The target is Non-histone chromosomal protein 6.

Target sequence: MAKIKQDSSGKKRRAKKDPNAPKRYMSAYMWFAQDVRDRVKQESPTLTFGEIGKKLGQLWRELPEHERGPYQRKSDEDKARYEREKAAYEHV

Starting nanobody, numbered sequentially along the chain: QVQLVESGGGLVQAGGSLRLSCAASGSISSDYLAGWYRQAPGKQRELVAAIYPEDYTTYADSVKGRFTLSRDNAKNTVYLQMNSLKPEDTAVYYCNVYDSGDYWGQGTQVTVSS

In silico complex, binder last:
């Protein structure tokens, strides 16, 4: 199994350990979940976080295709931000 | 069928740190969800931190910036790093794993003295 590709000059980078490392971008699902999670919690106050997570996944899969587009655009923009910050971080 | 083993609790002075661990054994899928709840005496159990699908991680407002949730999927182990502890963090902490259903640890006591 191949290890994560190396993309630095001998330095290993992970977002978790360096406070100056750029934050990972969010997927389209993650943008959706952020918008909807509080409403789901309010509507189903007895569910555990794991049950909420399953419900969010179901709602995402049932979301009409035209309603997924805005979240995909948010994700694409965030990925572009992440790639710019990653490149700048590695040039320092 | 999943069994959870919690460790890392104890007594600590205010301002101190503890790291809780929750190791899952048995058949567990690679996309399990994990989190920590806590319950102080006479209070309802509350969600402290959770990892949702795609590693979307959330924290209760009362611990944001002080607690960090992480996991090591090679070991099926979830960690809660607790820094800058306050007496208000005193509680029994419960690991919760979701994989086709909820699994709960037995709880580990965290006591923060002033």
């Amino acid at each position: 199994m191949a290890k994560i590709k190396q993309d630095s000059s001998g330095k290993k980078r992970r977002a978790k350990k360096d406070p100056n490392a750029p934050k990972r971008y969010m997927s389209a699902y993650m943008w959706f979940a952020q918008d909807v999670r509080d409403r789901v919690k309010q509507e189903s106050p007895t569910l555990t976080f794991g049950e909420i997570g399953k419900k969010l996944g179901q709602l995402w899969r049932e979301l009409p295709e035209h309603e997924r587009g805005p979240y995909q655009r948010k994700s694409d923009e965030d990925k572009a931000r992440y790639e710019r910050e990653k490149a700048a971080y590695e040039h320092v | 069928q999943v069994q959870l083993v919690e460790s890392g609790g104890g007594l600590v002075q205010a301002g101190g740190s503890l790291r809780l661990s929750c190791a899952a054994s048995g058949s567990i899928s690679s996309d399990y969800l994990a989190g920590w709840y806590r319950q102080a005496p006479g209070k309802q159990r509350e969600l402290v931190a959770a990892i949702y699908p795609e590693d979307y991680t959330t924290y209760a407002d009362s611990v944001k910036g002080r607690f960090t949730l992480s996991r090591d999927n090679a070991k099926n182990t979830v960690y809660l790093q607790m820094n800058s502890l306050k007496p208000e963090d005193t509680a029994v902490y419960y690991c919760n794993v979701y994989d086709s259903g909820d699994y709960w640890g037995q709880g580990t006591q965290v006591t923060v003295s002033s």

All structures and binding outcomes described here are computed predictions, not measurements.

The first mutant carries I51M, in CDR2, and is a better predicted binder than the starting design. Both isoleucine and methionine only graze the target's Phe49, and the binder's Thr58 loses its hydrogen bond to the target's Arg37, so the contacts do not explain the gain. The edit is carried forward.

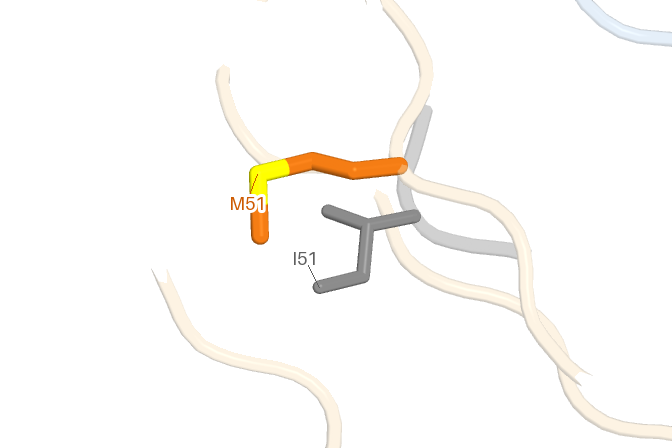
Close-up of I51M, with the old side chain gray and the new one orange; target residues, blue in the close-ups, are too distant to be drawn here. In every panel, a dashed line is a polar contact in that particular model; the text counts only contacts that most of the models share.

Adding Y52K and Y98F gives a far poorer predicted binder than the best design so far, and neither edit is kept. Tyr52 in CDR2 lies against the target's Arg37, Phe49 and Gly53, while Tyr98 in CDR3 covers the target's Gly50, Glu51 and Lys54. The mutant cannot be placed reliably on the target. A lysine near Arg37 may bring charge repulsion as well as removing an aromatic surface, but the effects of the two edits cannot be separated.

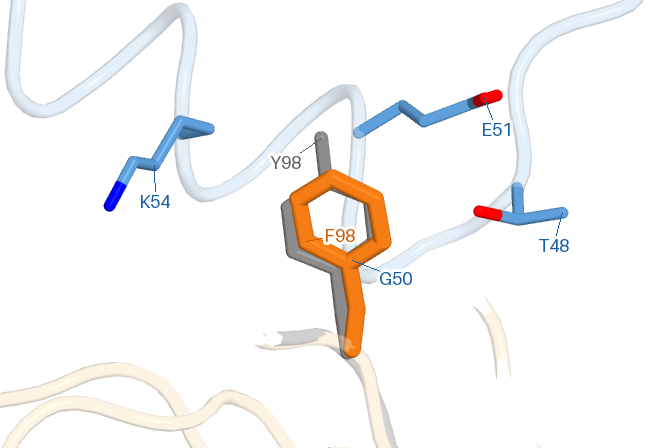
Y98F laid onto the earlier design's pose, with target residues Thr48, Gly50, Glu51 and Lys54.

The CDR2 edits Y52F and Y56G also make a far poorer predicted binder and are dropped. The binder's Tyr56 rests on the target's Met30, Ala33 and Gln34. Glycine removes that side chain and may loosen the loop, while phenylalanine at binder position 52 keeps the ring without its hydroxyl. The modelled complex is too uncertain to show which loss matters.

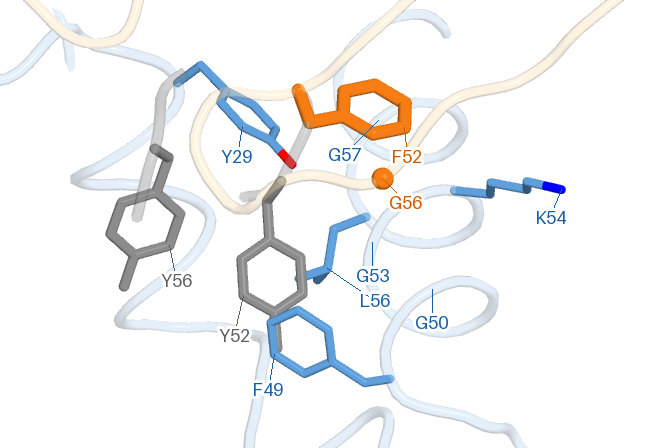
Y52F and Y56G, with target residues including Tyr29, Phe49, Gly53 and Leu56.

With Y52D and N96Q, the nanobody is a much poorer predicted binder, and the pair is discarded. Its Tyr52 and the CDR3 residue Asn96 both contact the target's Phe49 before the change, and no dependable binding geometry emerges afterward. A short, charged aspartate is probably a poor partner for that ring, and the longer glutamine may crowd it.

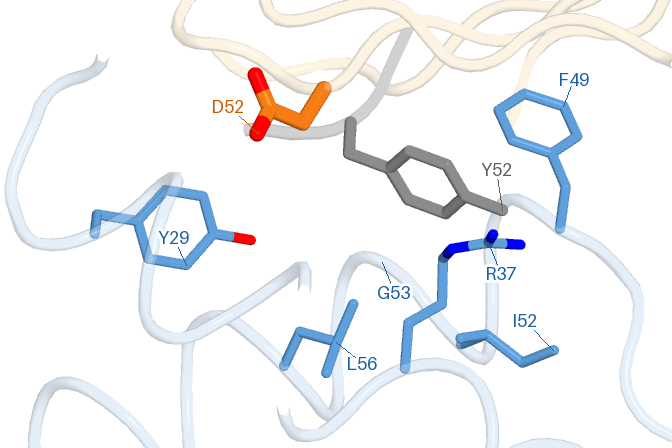
Y52D superimposed on the earlier design's pose, with target residues including Arg37, Phe49 and Gly53.

The CDR1 mutant L33M is neither a better nor a poorer predicted binder. In the best design so far, Leu33 contacts the target's Phe49, and methionine extends that reach to the target's Gly50 and Gly53. Meanwhile, the binder's Pro53 loses contact with the target's Tyr29. The gain and loss may roughly cancel, and leucine stays.

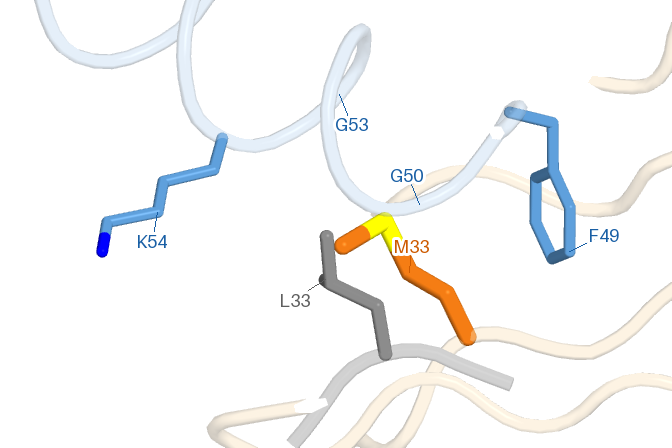
L33M beside target residues Phe49, Gly50, Gly53 and Lys54.

Combining Y56L and T58L in CDR2 yields a poorer predicted binder, which is set aside. The binder's Tyr56 and Thr58 lie along a target helix, the former against Met30, Ala33 and Gln34 and the latter against Arg37. Leucines offer neither a flat ring nor a hydroxyl and may suit this partly polar surface less well, although their own contacts cannot be assigned with confidence.

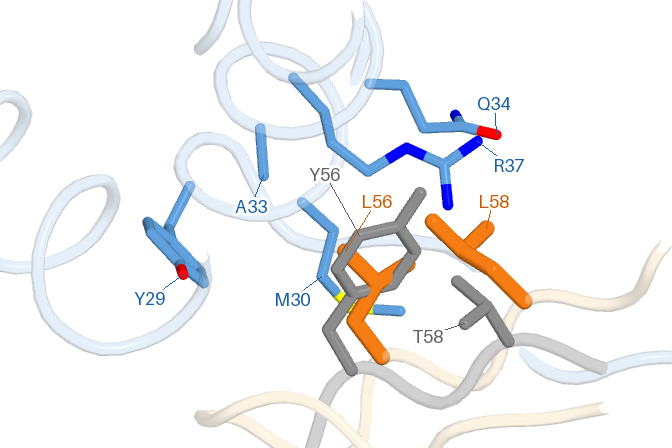
Y56L and T58L, with target residues Tyr29, Met30, Ala33, Gln34 and Arg37.

The edit P53Q, also in CDR2, produces a better predicted binder. Proline simply rests against the target's Tyr29. Glutamine keeps that contact and adds hydrogen bonds to Tyr29 and to the backbone of the target's Gly53. A glycine leaves the helix backbone accessible, and glutamine can donate hydrogen bonds where proline cannot, which plausibly explains the gain. P53Q joins I51M in the best design so far.

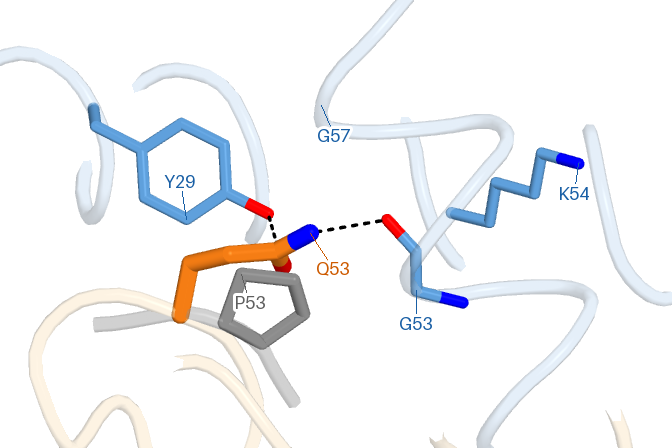
P53Q with target residues Tyr29, Gly53, Lys54 and Gly57.

The mutant with E54D and N96S is again a better predicted binder. In CDR2, Asp54 preserves the glutamate's hydrogen bond to the target's Ser27 and its contact with Tyr29, and now also meets the neighboring Met30. In CDR3, Ser96 touches the target's Phe49 as asparagine does. The shorter side chains may allow a closer fit, but neither edit can be credited alone. Both are carried forward.

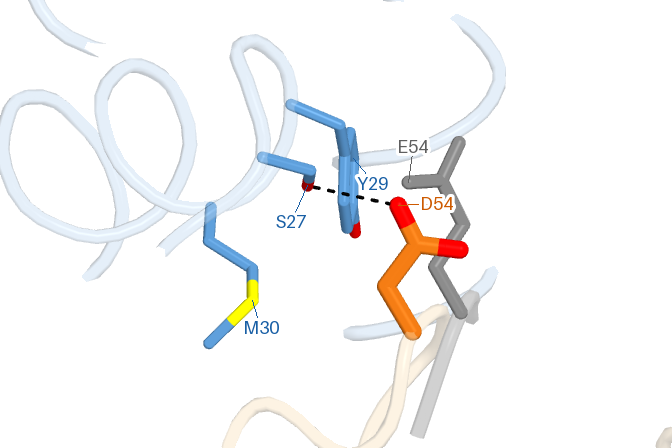
E54D with target residues Ser27, Tyr29 and Met30.

Introducing A50Y in CDR2 makes a far poorer predicted binder. The small Ala50 sits directly against the target's Phe49. Tyrosine still touches that ring and adds contact with the target's Gly50, including a backbone hydrogen bond, but the nanobody shifts. Its Leu33 leaves Phe49, its framework Tyr37 loses a hydrogen bond to the Phe49 backbone, and its Tyr52 loses one to the target's Arg37. There appears to be too little room for a large ring, and alanine is retained.

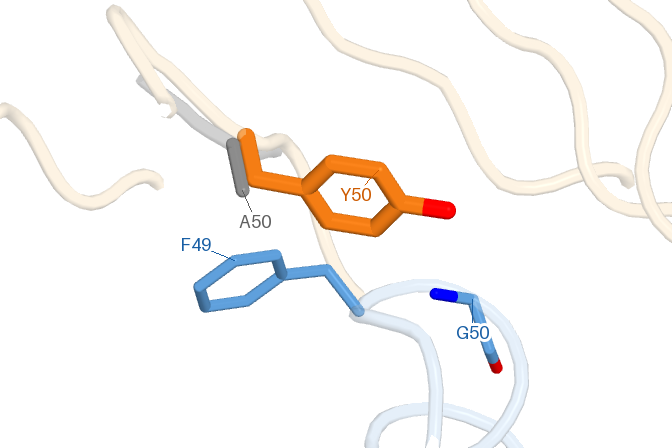
A50Y next to target residues Phe49 and Gly50.

The CDR3 mutant Y98H is a poorer predicted binder than the best design so far. Tyrosine spans the target's Gly50, Glu51 and Lys54, whereas histidine no longer reaches Lys54. The smaller, more polar ring probably covers this helix face less effectively, and the edit is not kept.

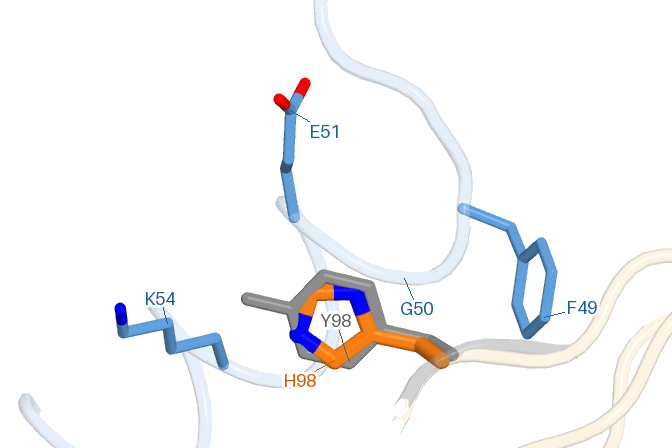
Y98H with target residues Phe49, Gly50, Glu51 and Lys54.

Together, D54W in CDR2 and S96I in CDR3 give a far poorer predicted binder and are rejected. Tryptophan contacts the target's Tyr29 and Trp60 but gives up the aspartate's hydrogen bond to Ser27 and contact with Met30. Isoleucine, like serine, touches the target's Phe49. Elsewhere, the binder's Tyr52 loses its hydrogen bond to the target's Arg37, and Tyr56 parts from the target's Gln34. These losses seem to outweigh a new contact between the binder's Tyr98 and Phe49, and the separation of the binder's Asp102 from the target's like-charged Glu51. Either edit could be responsible.

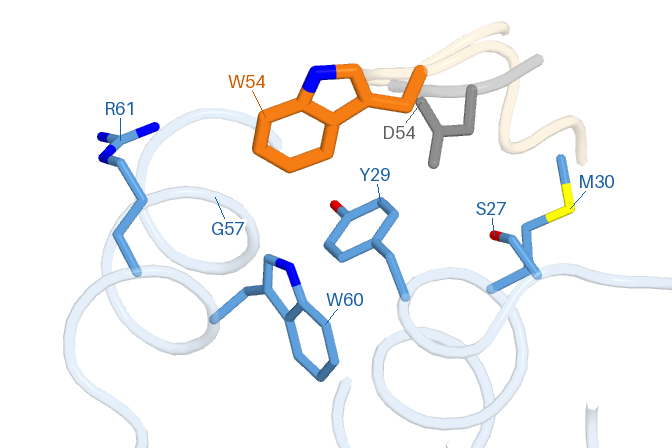
D54W with target residues including Ser27, Tyr29, Met30 and Trp60.

A mutant bearing A50E and Y56R in CDR2 is a much poorer predicted binder and is not pursued. Its position on the target is unresolved, so only the old contacts offer clues. Glutamate would put a charge where Ala50 meets the target's hydrophobic Phe49. Arginine would replace a tyrosine that by now touches the target's Arg37 as well as Met30, Ala33 and Gln34, possibly bringing positive charges together.

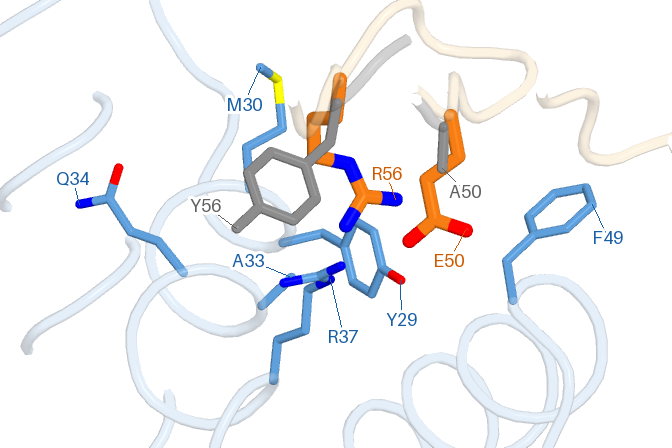
A50E and Y56R laid onto the earlier design's pose, with target residues including Met30, Gln34, Arg37 and Phe49.

On its own, Y56A makes the nanobody a far poorer predicted binder. Of the target helix that tyrosine covers from Met30 to Arg37, alanine reaches only Met30. The effect spreads: the binder's Leu33 leaves the target's Gly53, and its Tyr52 and Asp54 lose their hydrogen bonds to the target's Arg37 and Ser27, respectively. This suggests that Tyr56 both covers the helix and steadies its neighbors, and it stays in place.

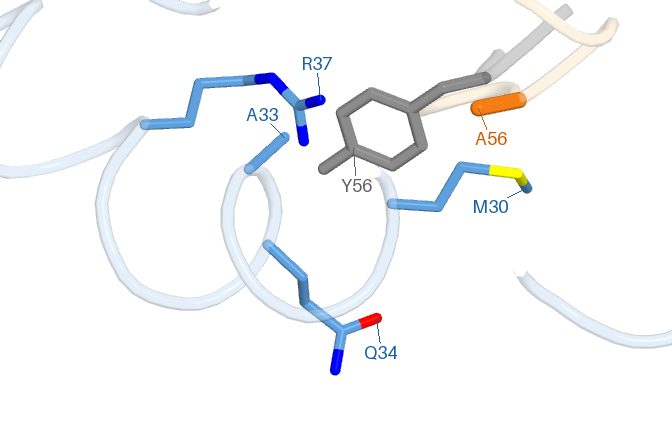
Y56A facing target residues Met30, Ala33, Gln34 and Arg37.

The edit Y98A results in a poorer predicted binder and is dropped. Alanine only brushes the target's Phe49 and Gly50, leaving Glu51 and Lys54 without the tyrosine's cover. Also in CDR3, Asp102 loses its hydrogen bond and contact with the target's Thr48, although the binder's Tyr52 gains contact with the target's Ile52. As with histidine, reduced coverage of the helix is a likely cause.

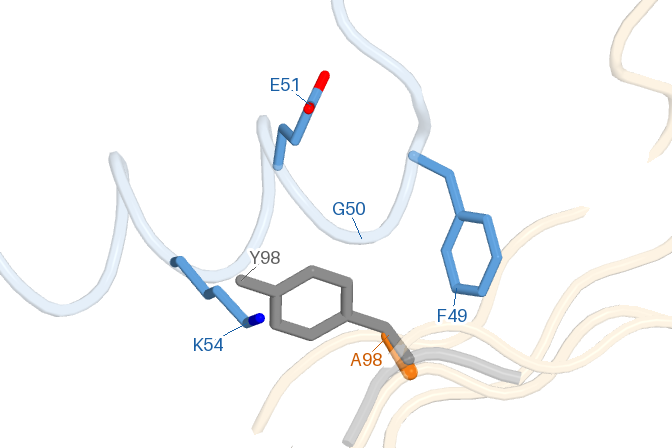
Y98A beside target residues Phe49, Gly50, Glu51 and Lys54.

With L33I in CDR1, the mutant is a far poorer predicted binder. Both isomers contact the target's Phe49 and Gly53, so the contacts leave the large drop unexplained. Because methionine is tolerated here in an earlier design, one possibility is that branching close to the backbone fits badly. Leucine is retained.

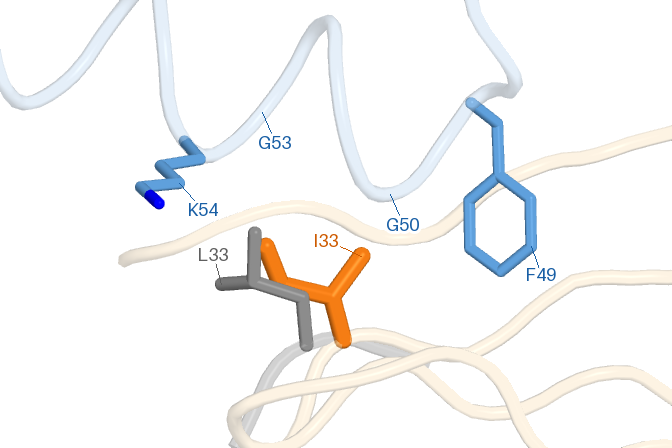
L33I with target residues Phe49, Gly50, Gly53 and Lys54.

Pairing L33D with Y56F likewise gives a far poorer predicted binder, and neither edit is adopted. No trustworthy arrangement of the complex is found. Aspartate would bring a charge to the spot where leucine meets the target's Phe49 and Gly53, while phenylalanine would remove a hydroxyl from the ring lying along the target's Met30 to Arg37. The charge is a plausible cause, but the pair does not show whether Y56F alone is tolerated.

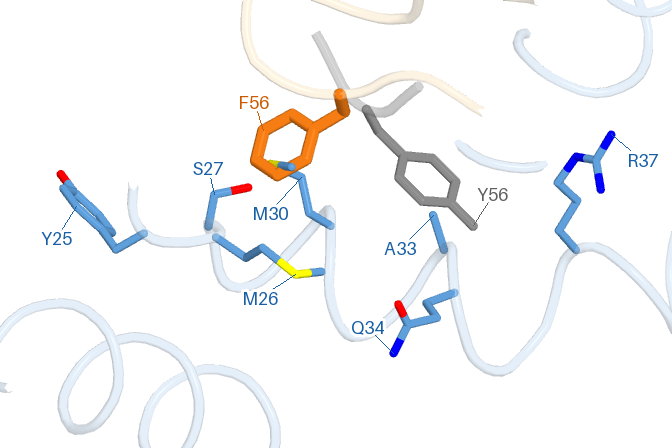
Y56F superimposed on the earlier design's pose, with target residues including Met30, Ala33, Gln34 and Arg37.

The mutant Y56D is a much poorer predicted binder than the best design so far. Aspartate keeps contact with the target's Met30 and forms a salt bridge with its Arg37, but abandons Ala33 and Gln34. The binder's Tyr52 and Thr58 also lose their hydrogen bonds to Arg37. A favorable charge pair apparently cannot replace the broad ring and the bonds around it, and tyrosine remains.

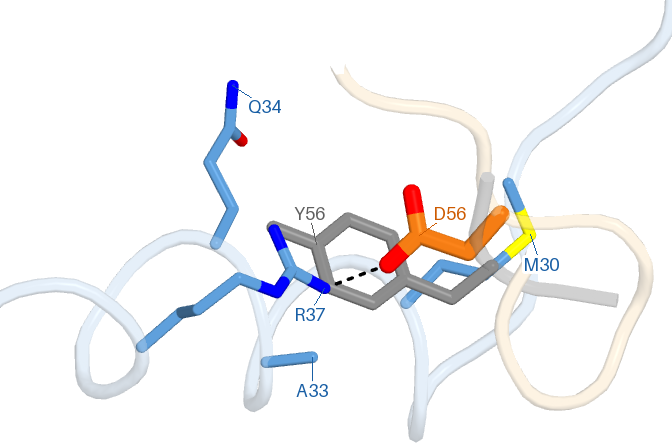
Y56D with target residues Met30, Ala33, Gln34 and Arg37.

The edits D54W and Y98W produce a far poorer predicted binder and are not kept. In CDR3, Trp98 contacts the same target residues as tyrosine. In CDR2, Trp54 holds on to the target's Tyr29 but loses Met30 and the hydrogen bond to Ser27. The binder's Tyr56 also leaves the target's Gln34, and Thr58 loses its hydrogen bond to the target's Arg37. The resemblance to the other D54W mutant casts suspicion on that edit, though it is never tested alone.

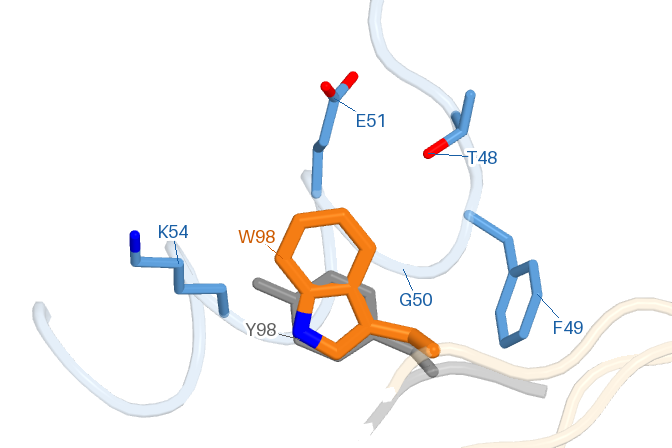
Y98W with target residues Thr48, Phe49, Gly50, Glu51 and Lys54.

The best design overall carries I51M, P53Q, E54D and N96S. It is a far better predicted binder than the starting nanobody, and its interface is modelled with confidence.

Final sequence: QVQLVESGGGLVQAGGSLRLSCAASGSISSDYLAGWYRQAPGKQRELVAAMYQDDYTTYADSVKGRFTLSRDNAKNTVYLQMNSLKPEDTAVYYCSVYDSGDYWGQGTQVTVSS

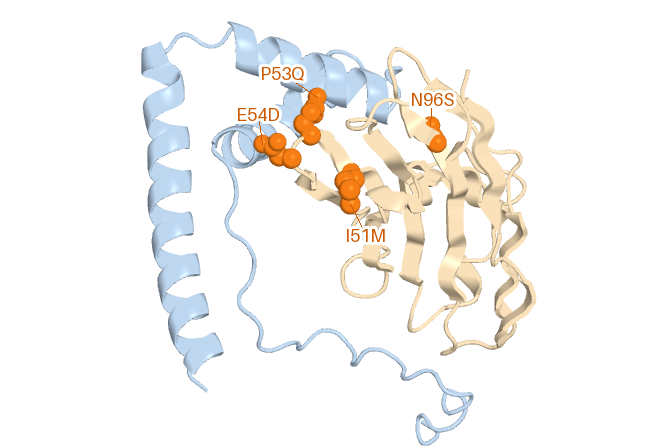
The whole final complex, with the target pale blue, the binder pale orange and the side chains that differ from the start as orange spheres.

The predictions favor a binder that surrounds the target's Phe49 with closely fitting, uncharged side chains. Here these are Leu33, Ala50, Tyr52 and Ser96, together with the framework residues Leu47 and Tyr37, the latter hydrogen bonding to the Phe49 backbone. Binder position 50 appears to need a small residue, and position 33 accepts leucine or methionine but not isoleucine. Methionine is preferred to isoleucine at position 51, for no evident structural reason.

On the target's helices, the predictions favor broad aromatic side chains supported by hydrogen bonds. The binder's Tyr56 covers the target from Met30 to Arg37, with Tyr52 and Thr58 bonding to that arginine. Its Tyr98 covers the target's Gly50, Glu51 and Lys54, while Asp102 bonds to the target's Thr48. Near the target's Tyr29 and Ser27, polar residues fare best: glutamine at binder position 53 and aspartate at 54, the latter tested only alongside Ser96. The changes to avoid are shrinking Tyr56 or Tyr98, even in exchange for a salt bridge at 56, and adding bulk at position 50. On the weaker evidence of paired edits, the predictions also disfavor replacing Tyr52, placing charges beside the target's Phe49 and putting tryptophan at binder position 54.